Engineer: An arginine sits just after a proline in a loop of the target, an HU family DNA-binding protein from Acetobacteraceae. Our helical minibinder of 88 residues starts out facing it.

The target sequence is MSKAFIAAVIQDSIDCTGVAANQAASDLMEAIIKELKREGGFTLPSFGTFTVKKTKARKALNPRTGEPVKVKAGKTVRFKASPNLKKAV

The starting binder is SSALEREIEARVERLLDAIAAIYGGGENPGEALYELEDLIEDQAEENPEALRAVFRRNPDRRRQVLALARQEDPDEYDEIRRIFEALD

This is the structural model for those sequences.
Amino acid sequence: MSKAFIAAVIQDSIDCTGVAANQAASDLMEAIIKELKREGGFTLPSFGTFTVKKTKARKALNPRTGEPVKVKAGKTVRFKASPNLKKAV
Amino acid sequence: SSALEREIEARVERLLDAIAAIYGGGENPGEALYELEDLIEDQAEENPEALRAVFRRNPDRRRQVLALARQEDPDEYDEIRRIFEALD
Repeated sequence: MSKAFIAAVIQDSIDCTGVAANQAASDLMEAIIKELKREGGFTLPSFGTFTVKKTKARKALNPRTGEPVKVKAGKTVRFKASPNLKKAV
Repeated sequence: SSALEREIEARVERLLDAIAAIYGGGENPGEALYELEDLIEDQAEENPEALRAVFRRNPDRRRQVLALARQEDPDEYDEIRRIFEALD
């Protein structure tokens, strides 16, 4: 869905074929993923930043009980919108 | 407004409860913590007086948020701390 939207925007913007626009959209997504793998983050200027967040398996304190708990390792990707994006919407 | 303050307070409480439950299951609270941090950052920009009122009457929740950020998201801890200090 979102890839199709991006492809349509590219097609309309540079007047290329639908096949070329779909390939460009796919290549963009793959490049972003590769950059996240390589650098741990990816910034779209004036839009926001994607960051790979890794946490190790560890002992942590439960905020309600104060008791130690064992927490599994985790990995996720966080997006943080820029101020410009927040104002625009 | 007291309605806005009650909404912020309820959202903070719900997220802290969710985080505690996630810890109880031995899982990483990451997404819930990030949502809580985003709420605080967004409200500090949009509704600073309401955010101030909520945390002034809930100093225990302020301490819990800071402890969580320090423990689980040290990259963001200084920003959250600065927000709370600006509310003082």

What surrounds that arginine?

Analyst: It is the target's R64, met by binder E13, L16, D17 and A20. The neighboring target strands are rich in lysine and arginine, and face mostly acidic binder residues. Every structure and binding outcome here comes from prediction, not measurement. Each round is compared with the incumbent, the best design so far.

Engineer: The first round makes two binder swaps, D38->S and E72->Q. D38 forms a salt bridge with target R78, and E72 with target R58. What happens?

Analyst: The pair is expected to reduce affinity, so the start remains the incumbent. S38 has no steady contact, and Q72 only grazes target T55 and V71. Losing the salt bridges probably matters, but the swaps cannot be separated.

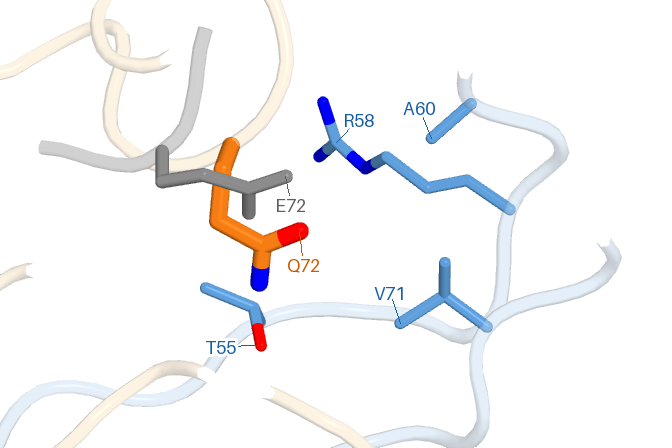
E72->Q near target T55, R58, A60 and V71, with the old side chain gray, the new one orange and target residues blue. Dashes in these pictures mark polar contacts in a single prediction; the description keeps to bonds found in a majority of the models.

Engineer: What about binder E72->L alone, replacing the partner of target R58?

Analyst: Affinity is again expected to fall. L72 just brushes target T55. Leucine cannot pair with arginine and finds little packing in exchange, which suggests the charge is useful here.

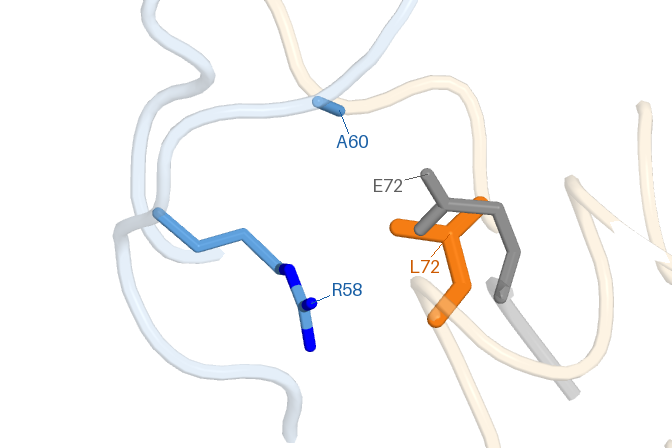
E72->L with target R58 and A60.

Engineer: And E72->R, turning that same binder acid opposite target R58 into a base?

Analyst: A large reduction in affinity is expected. The binder cannot be placed with confidence, so there are no contacts to interpret. Repulsion from R58 is plausible, and would fit the milder losses with neutral replacements.

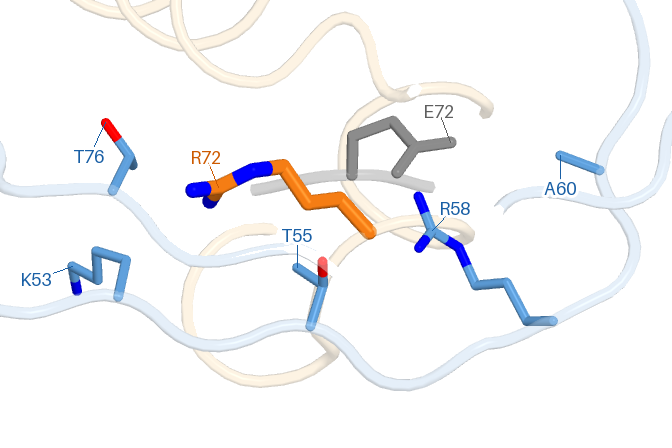
E72->R with target K53, T55, R58, A60 and T76.

Engineer: Next come binder A20->Q and E76->I. A20 has a backbone hydrogen bond with target N62 and rests against target R64, while E76 pairs with target K80.

Analyst: Expected affinity hardly moves, and the incumbent stays. Q20 preserves alanine's contacts, and I76 lightly touches target R78. Binder E37 picks up K80, perhaps making up for the lost bridge.

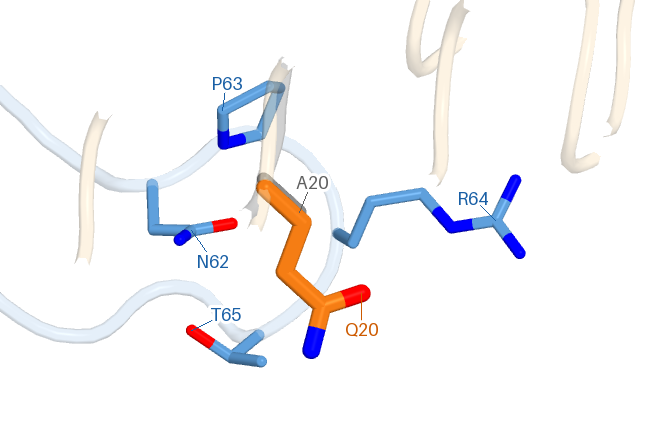
A20->Q with target N62, P63, R64 and T65.

Engineer: Binder N28, in a loop, hydrogen-bonds to target T55. How does N28->P fare?

Analyst: It is expected to enhance affinity, and becomes the incumbent. P28 gives up the hydrogen bond and lies against target V71. Its nonpolar ring suits valine, and its restricted backbone may steady the loop.

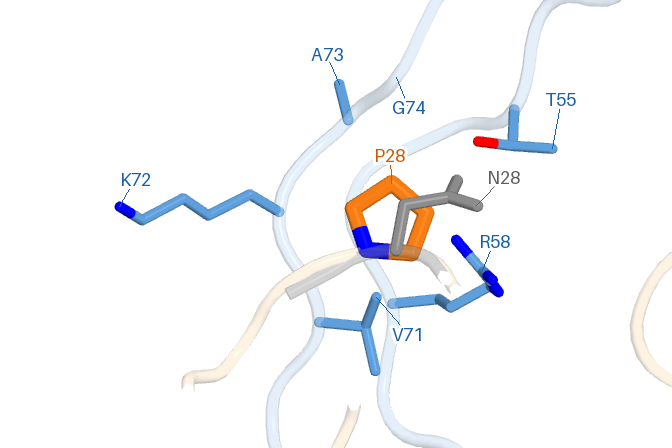
N28->P with target T55, R58, V71, K72, A73 and G74.

Engineer: Now binder L16->Q with A20->V. Both old residues lean on target R64, and A20 has its backbone bond with target N62.

Analyst: Affinity is expected to stay much the same, so neither is kept. V20 packs against R64 but Q16 scarcely reaches it, and binder E13 loses its bonds to that arginine. A gain and a loss could be cancelling.

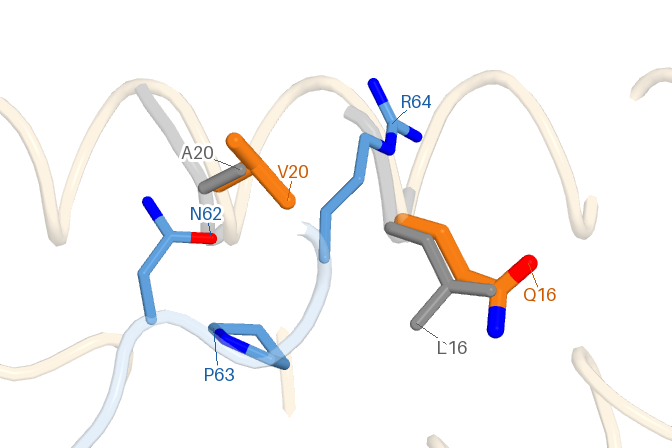
A20->V and L16->Q with target N62, P63 and R64.

Engineer: Binder G30, in the second helix, has no steady target contact. What does G30->F do?

Analyst: Enhanced affinity is expected, and F30 joins P28 in the incumbent. The ring settles against target T55, G74, K75 and T76. It probably covers strand surface that glycine leaves bare, and phenylalanine also suits a helix better.

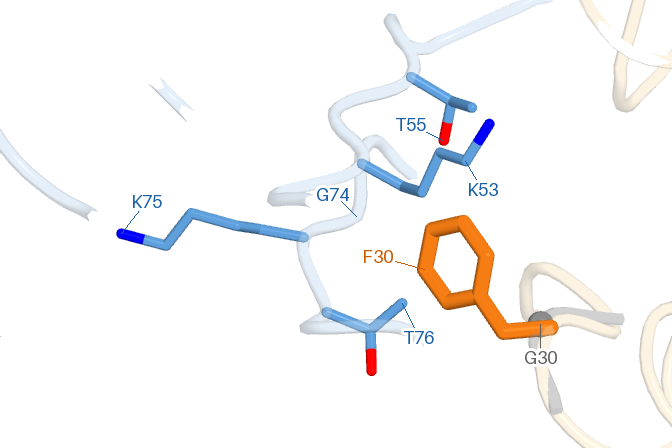
G30->F with target K53, T55, G74, K75 and T76.

Engineer: Suppose binder P28, which rests on target V71, undergoes P28->D.

Analyst: That is expected to reduce affinity sharply, and proline stays. D28 still touches V71, hydrogen-bonds to target T55 and forms a salt bridge with target R58, so its own contacts do not explain the drop. Binder F30 loses target G74 and K75, hinting that the changed loop disturbs the ring's fit.

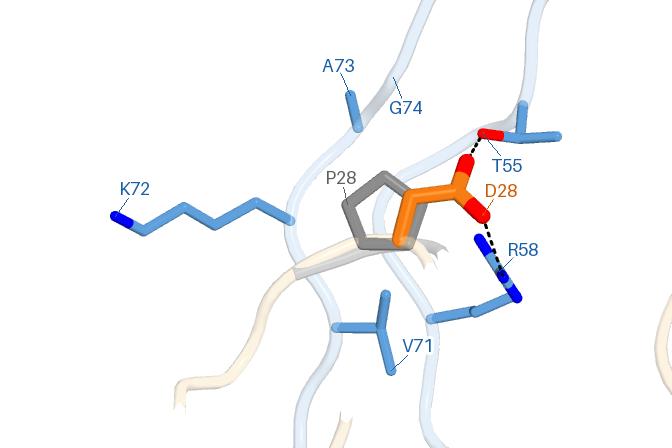
P28->D with target T55, R58, V71, K72, A73 and G74.

Engineer: How about binder E76->N, at the salt bridge with target K80?

Analyst: No real change in affinity is expected, and the incumbent holds. N76 hydrogen-bonds to K80 instead. A negative charge seems optional here, perhaps because binder E41 also pairs with that lysine.

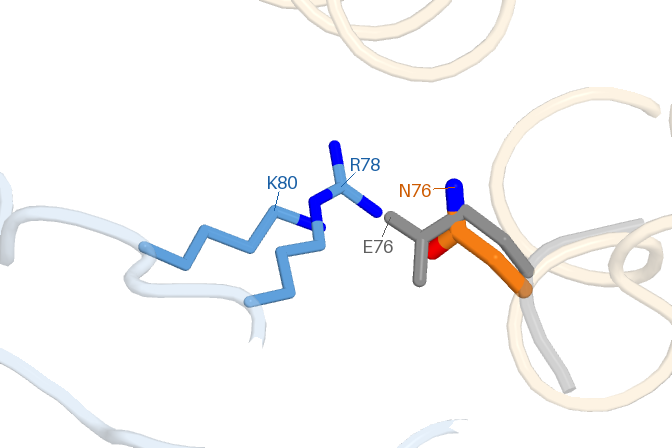
E76->N with target R78 and K80.

Engineer: Then take binder E41->P, changing that other partner of target K80.

Analyst: This is expected to leave affinity about level, and is not kept. P41 makes no lasting target contact, while binder E76 adds a bridge to target R78. Proline usually strains a helix, yet no net cost shows, and E41's bridge appears dispensable.

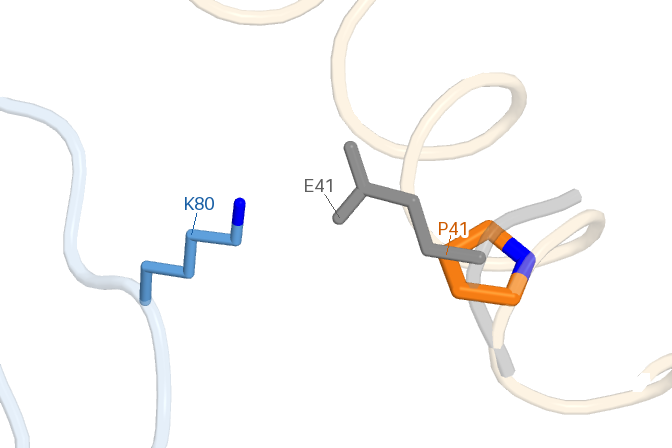
E41->P with target K80.

Engineer: The next round combines binder A20->V and R61->L. A20 contacts target N62 and R64, and binder R61 holds its positive charge near target R64.

Analyst: Together they are expected to enhance affinity, and both enter the incumbent. V20 nestles against target N62, P63 and R64. Binder L61 only skims R64, while binder Q64 gains packing on it. Relief of repulsion and a fuller nonpolar fit are both plausible, though neither swap is tested alone.

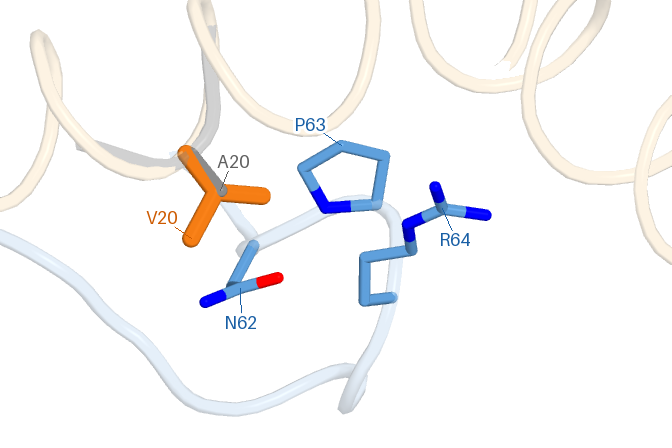
A20->V with target N62, P63 and R64.

Engineer: What of binder Y34->W and Q64->M? Y34 lies against target K53 and R78. Q64 packs against target P63 and R64, and hydrogen-bonds to the latter.

Analyst: The expectation is reduced affinity, so both are dropped. W34 keeps tyrosine's partners and adds target T76, while M64 keeps the packing without the hydrogen bond. That missing bond or tryptophan's bulk could be responsible.

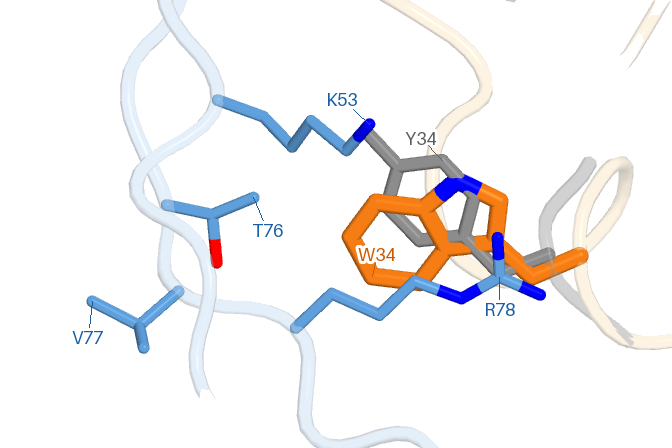
Y34->W with target K53, T76, V77 and R78.

Engineer: Now binder F30->S with Q64->E. F30 covers target T55 and G74 through T76, and Q64 sits against target P63 and R64.

Analyst: These are expected to reduce affinity, leaving the incumbent in place. S30 has no steady contact. E64 forms a salt bridge with target R64, but binder E13 and L16 lose their hold on it. Losing the ring is a likely cause, given the earlier gain from F30, although E64 may contribute.

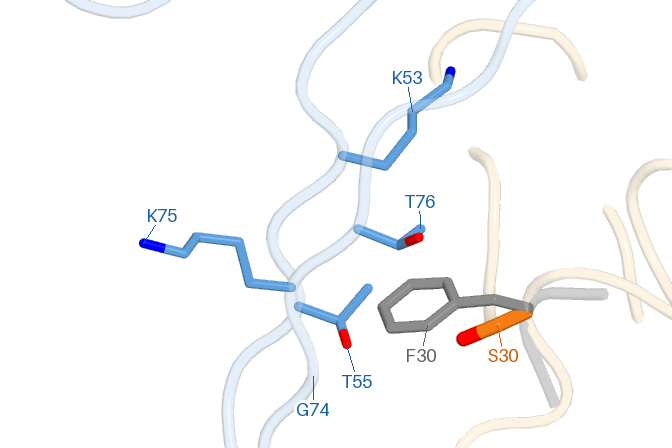
F30->S with target K53, T55, G74, K75 and T76.

Engineer: Binder E41 and E76 both pair with target K80. What follows from E41->A plus E76->R?

Analyst: Affinity is expected to decline, and neither swap survives. A41 has no steady contact. R76 packs against target R78, but brings positive charge close to both R78 and K80. Since either acid can go separately, the cost may come from repulsion, from losing both at once, or from the two together.

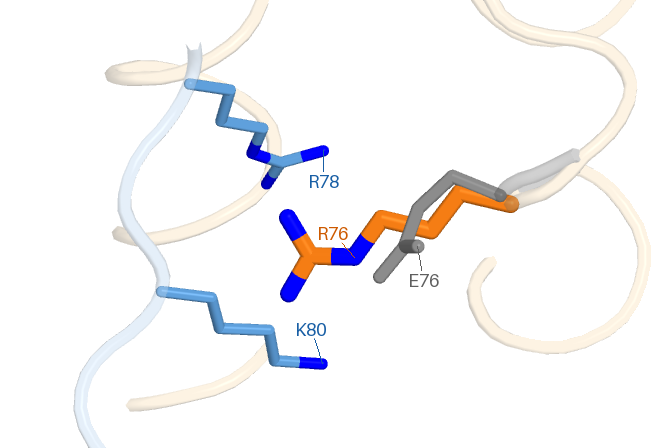
E76->R with target R78 and K80.

Engineer: And binder E76->P alone, again replacing a partner of target K80?

Analyst: Expected affinity is essentially unchanged, as is the incumbent. P76 makes only glancing contact with target R78, and binder E37 steps in at K80. Nearby acids seem able to cover for one another.

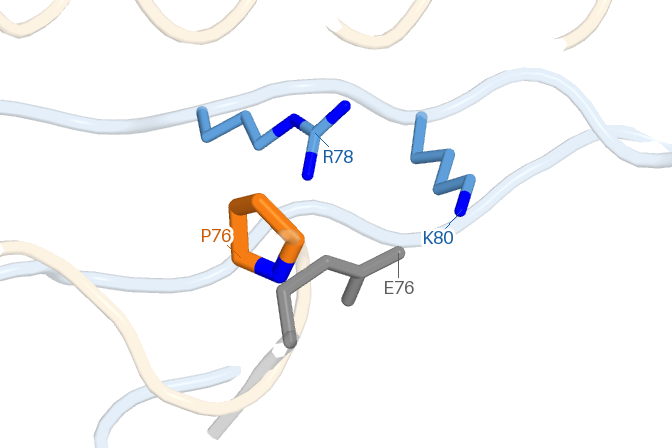
E76->P with target R78 and K80.

Engineer: Consider binder Y23->H with E41->D. Y23 spans target A60, P63, V69 and V71, and E41 pairs with target K80.

Analyst: The pair is expected to have little effect on affinity, and is not adopted. H23 retains V69 and V71, while D41 switches to target K86. A smaller ring may suffice if it still covers the valines.

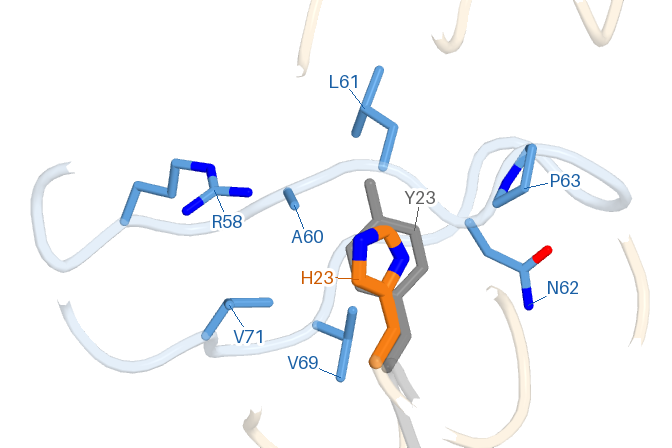
Y23->H with target R58, A60, L61, N62, P63, V69 and V71.

Engineer: What does binder P28->Y do, in place of the proline against target V71?

Analyst: It is expected to reduce affinity. Y28 packs against target T55 and leaves V71. Asparagine, aspartate and tyrosine all trail proline, which suggests that loop shape matters along with compact nonpolar contact.

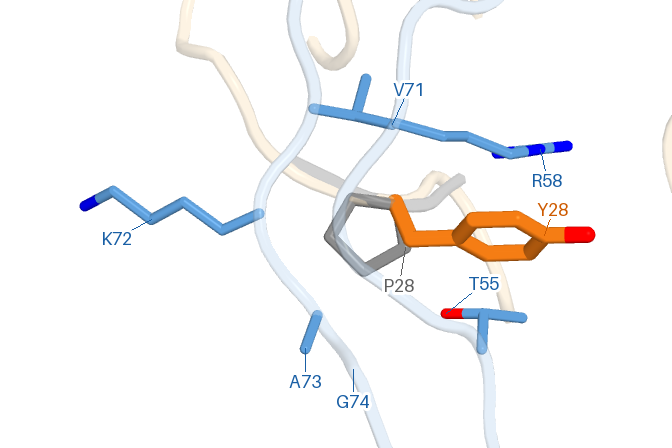
P28->Y with target T55, R58, V71, K72, A73 and G74.

Engineer: Which design comes out best overall?

Analyst: The incumbent carrying A20->V, N28->P, G30->F and R61->L. It is expected to enhance affinity greatly over the start, and its predicted interface is confident.

Its sequence is SSALEREIEARVERLLDAIVAIYGGGEPPFEALYELEDLIEDQAEENPEALRAVFRRNPDLRRQVLALARQEDPDEYDEIRRIFEALD

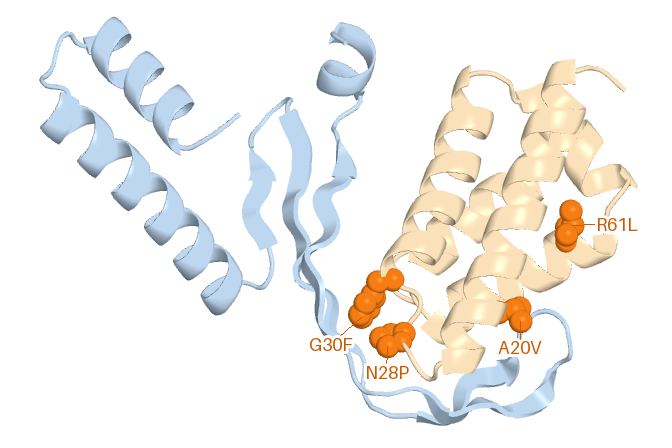
The whole final complex, with the target pale blue, the binder pale orange and side chains that differ from the start as orange spheres.

Engineer: So what does this target want from a binder?

Analyst: The predictions favor nonpolar packing amid complementary charges. The clearest preferences are proline at binder position 28, against target V71, and phenylalanine at 30, over target T55 and G74 through T76. Binder V20 and L61 are favored as a pair near target R64, which binder E13, L16, D17 and Q64 also surround. Tyrosine at binder 23 covers target V69 and V71, where histidine appears tolerated, and binder Y34 lies against target K53 and R78.

Among the acids, binder E72 opposite target R58 has the strongest support, while binder E41 and E76 each look replaceable on their own. The predictions argue against placing positive charge near the target's basic residues, removing both of those acids facing K80, or trading away binder P28 or F30, even when the new design offers another salt bridge.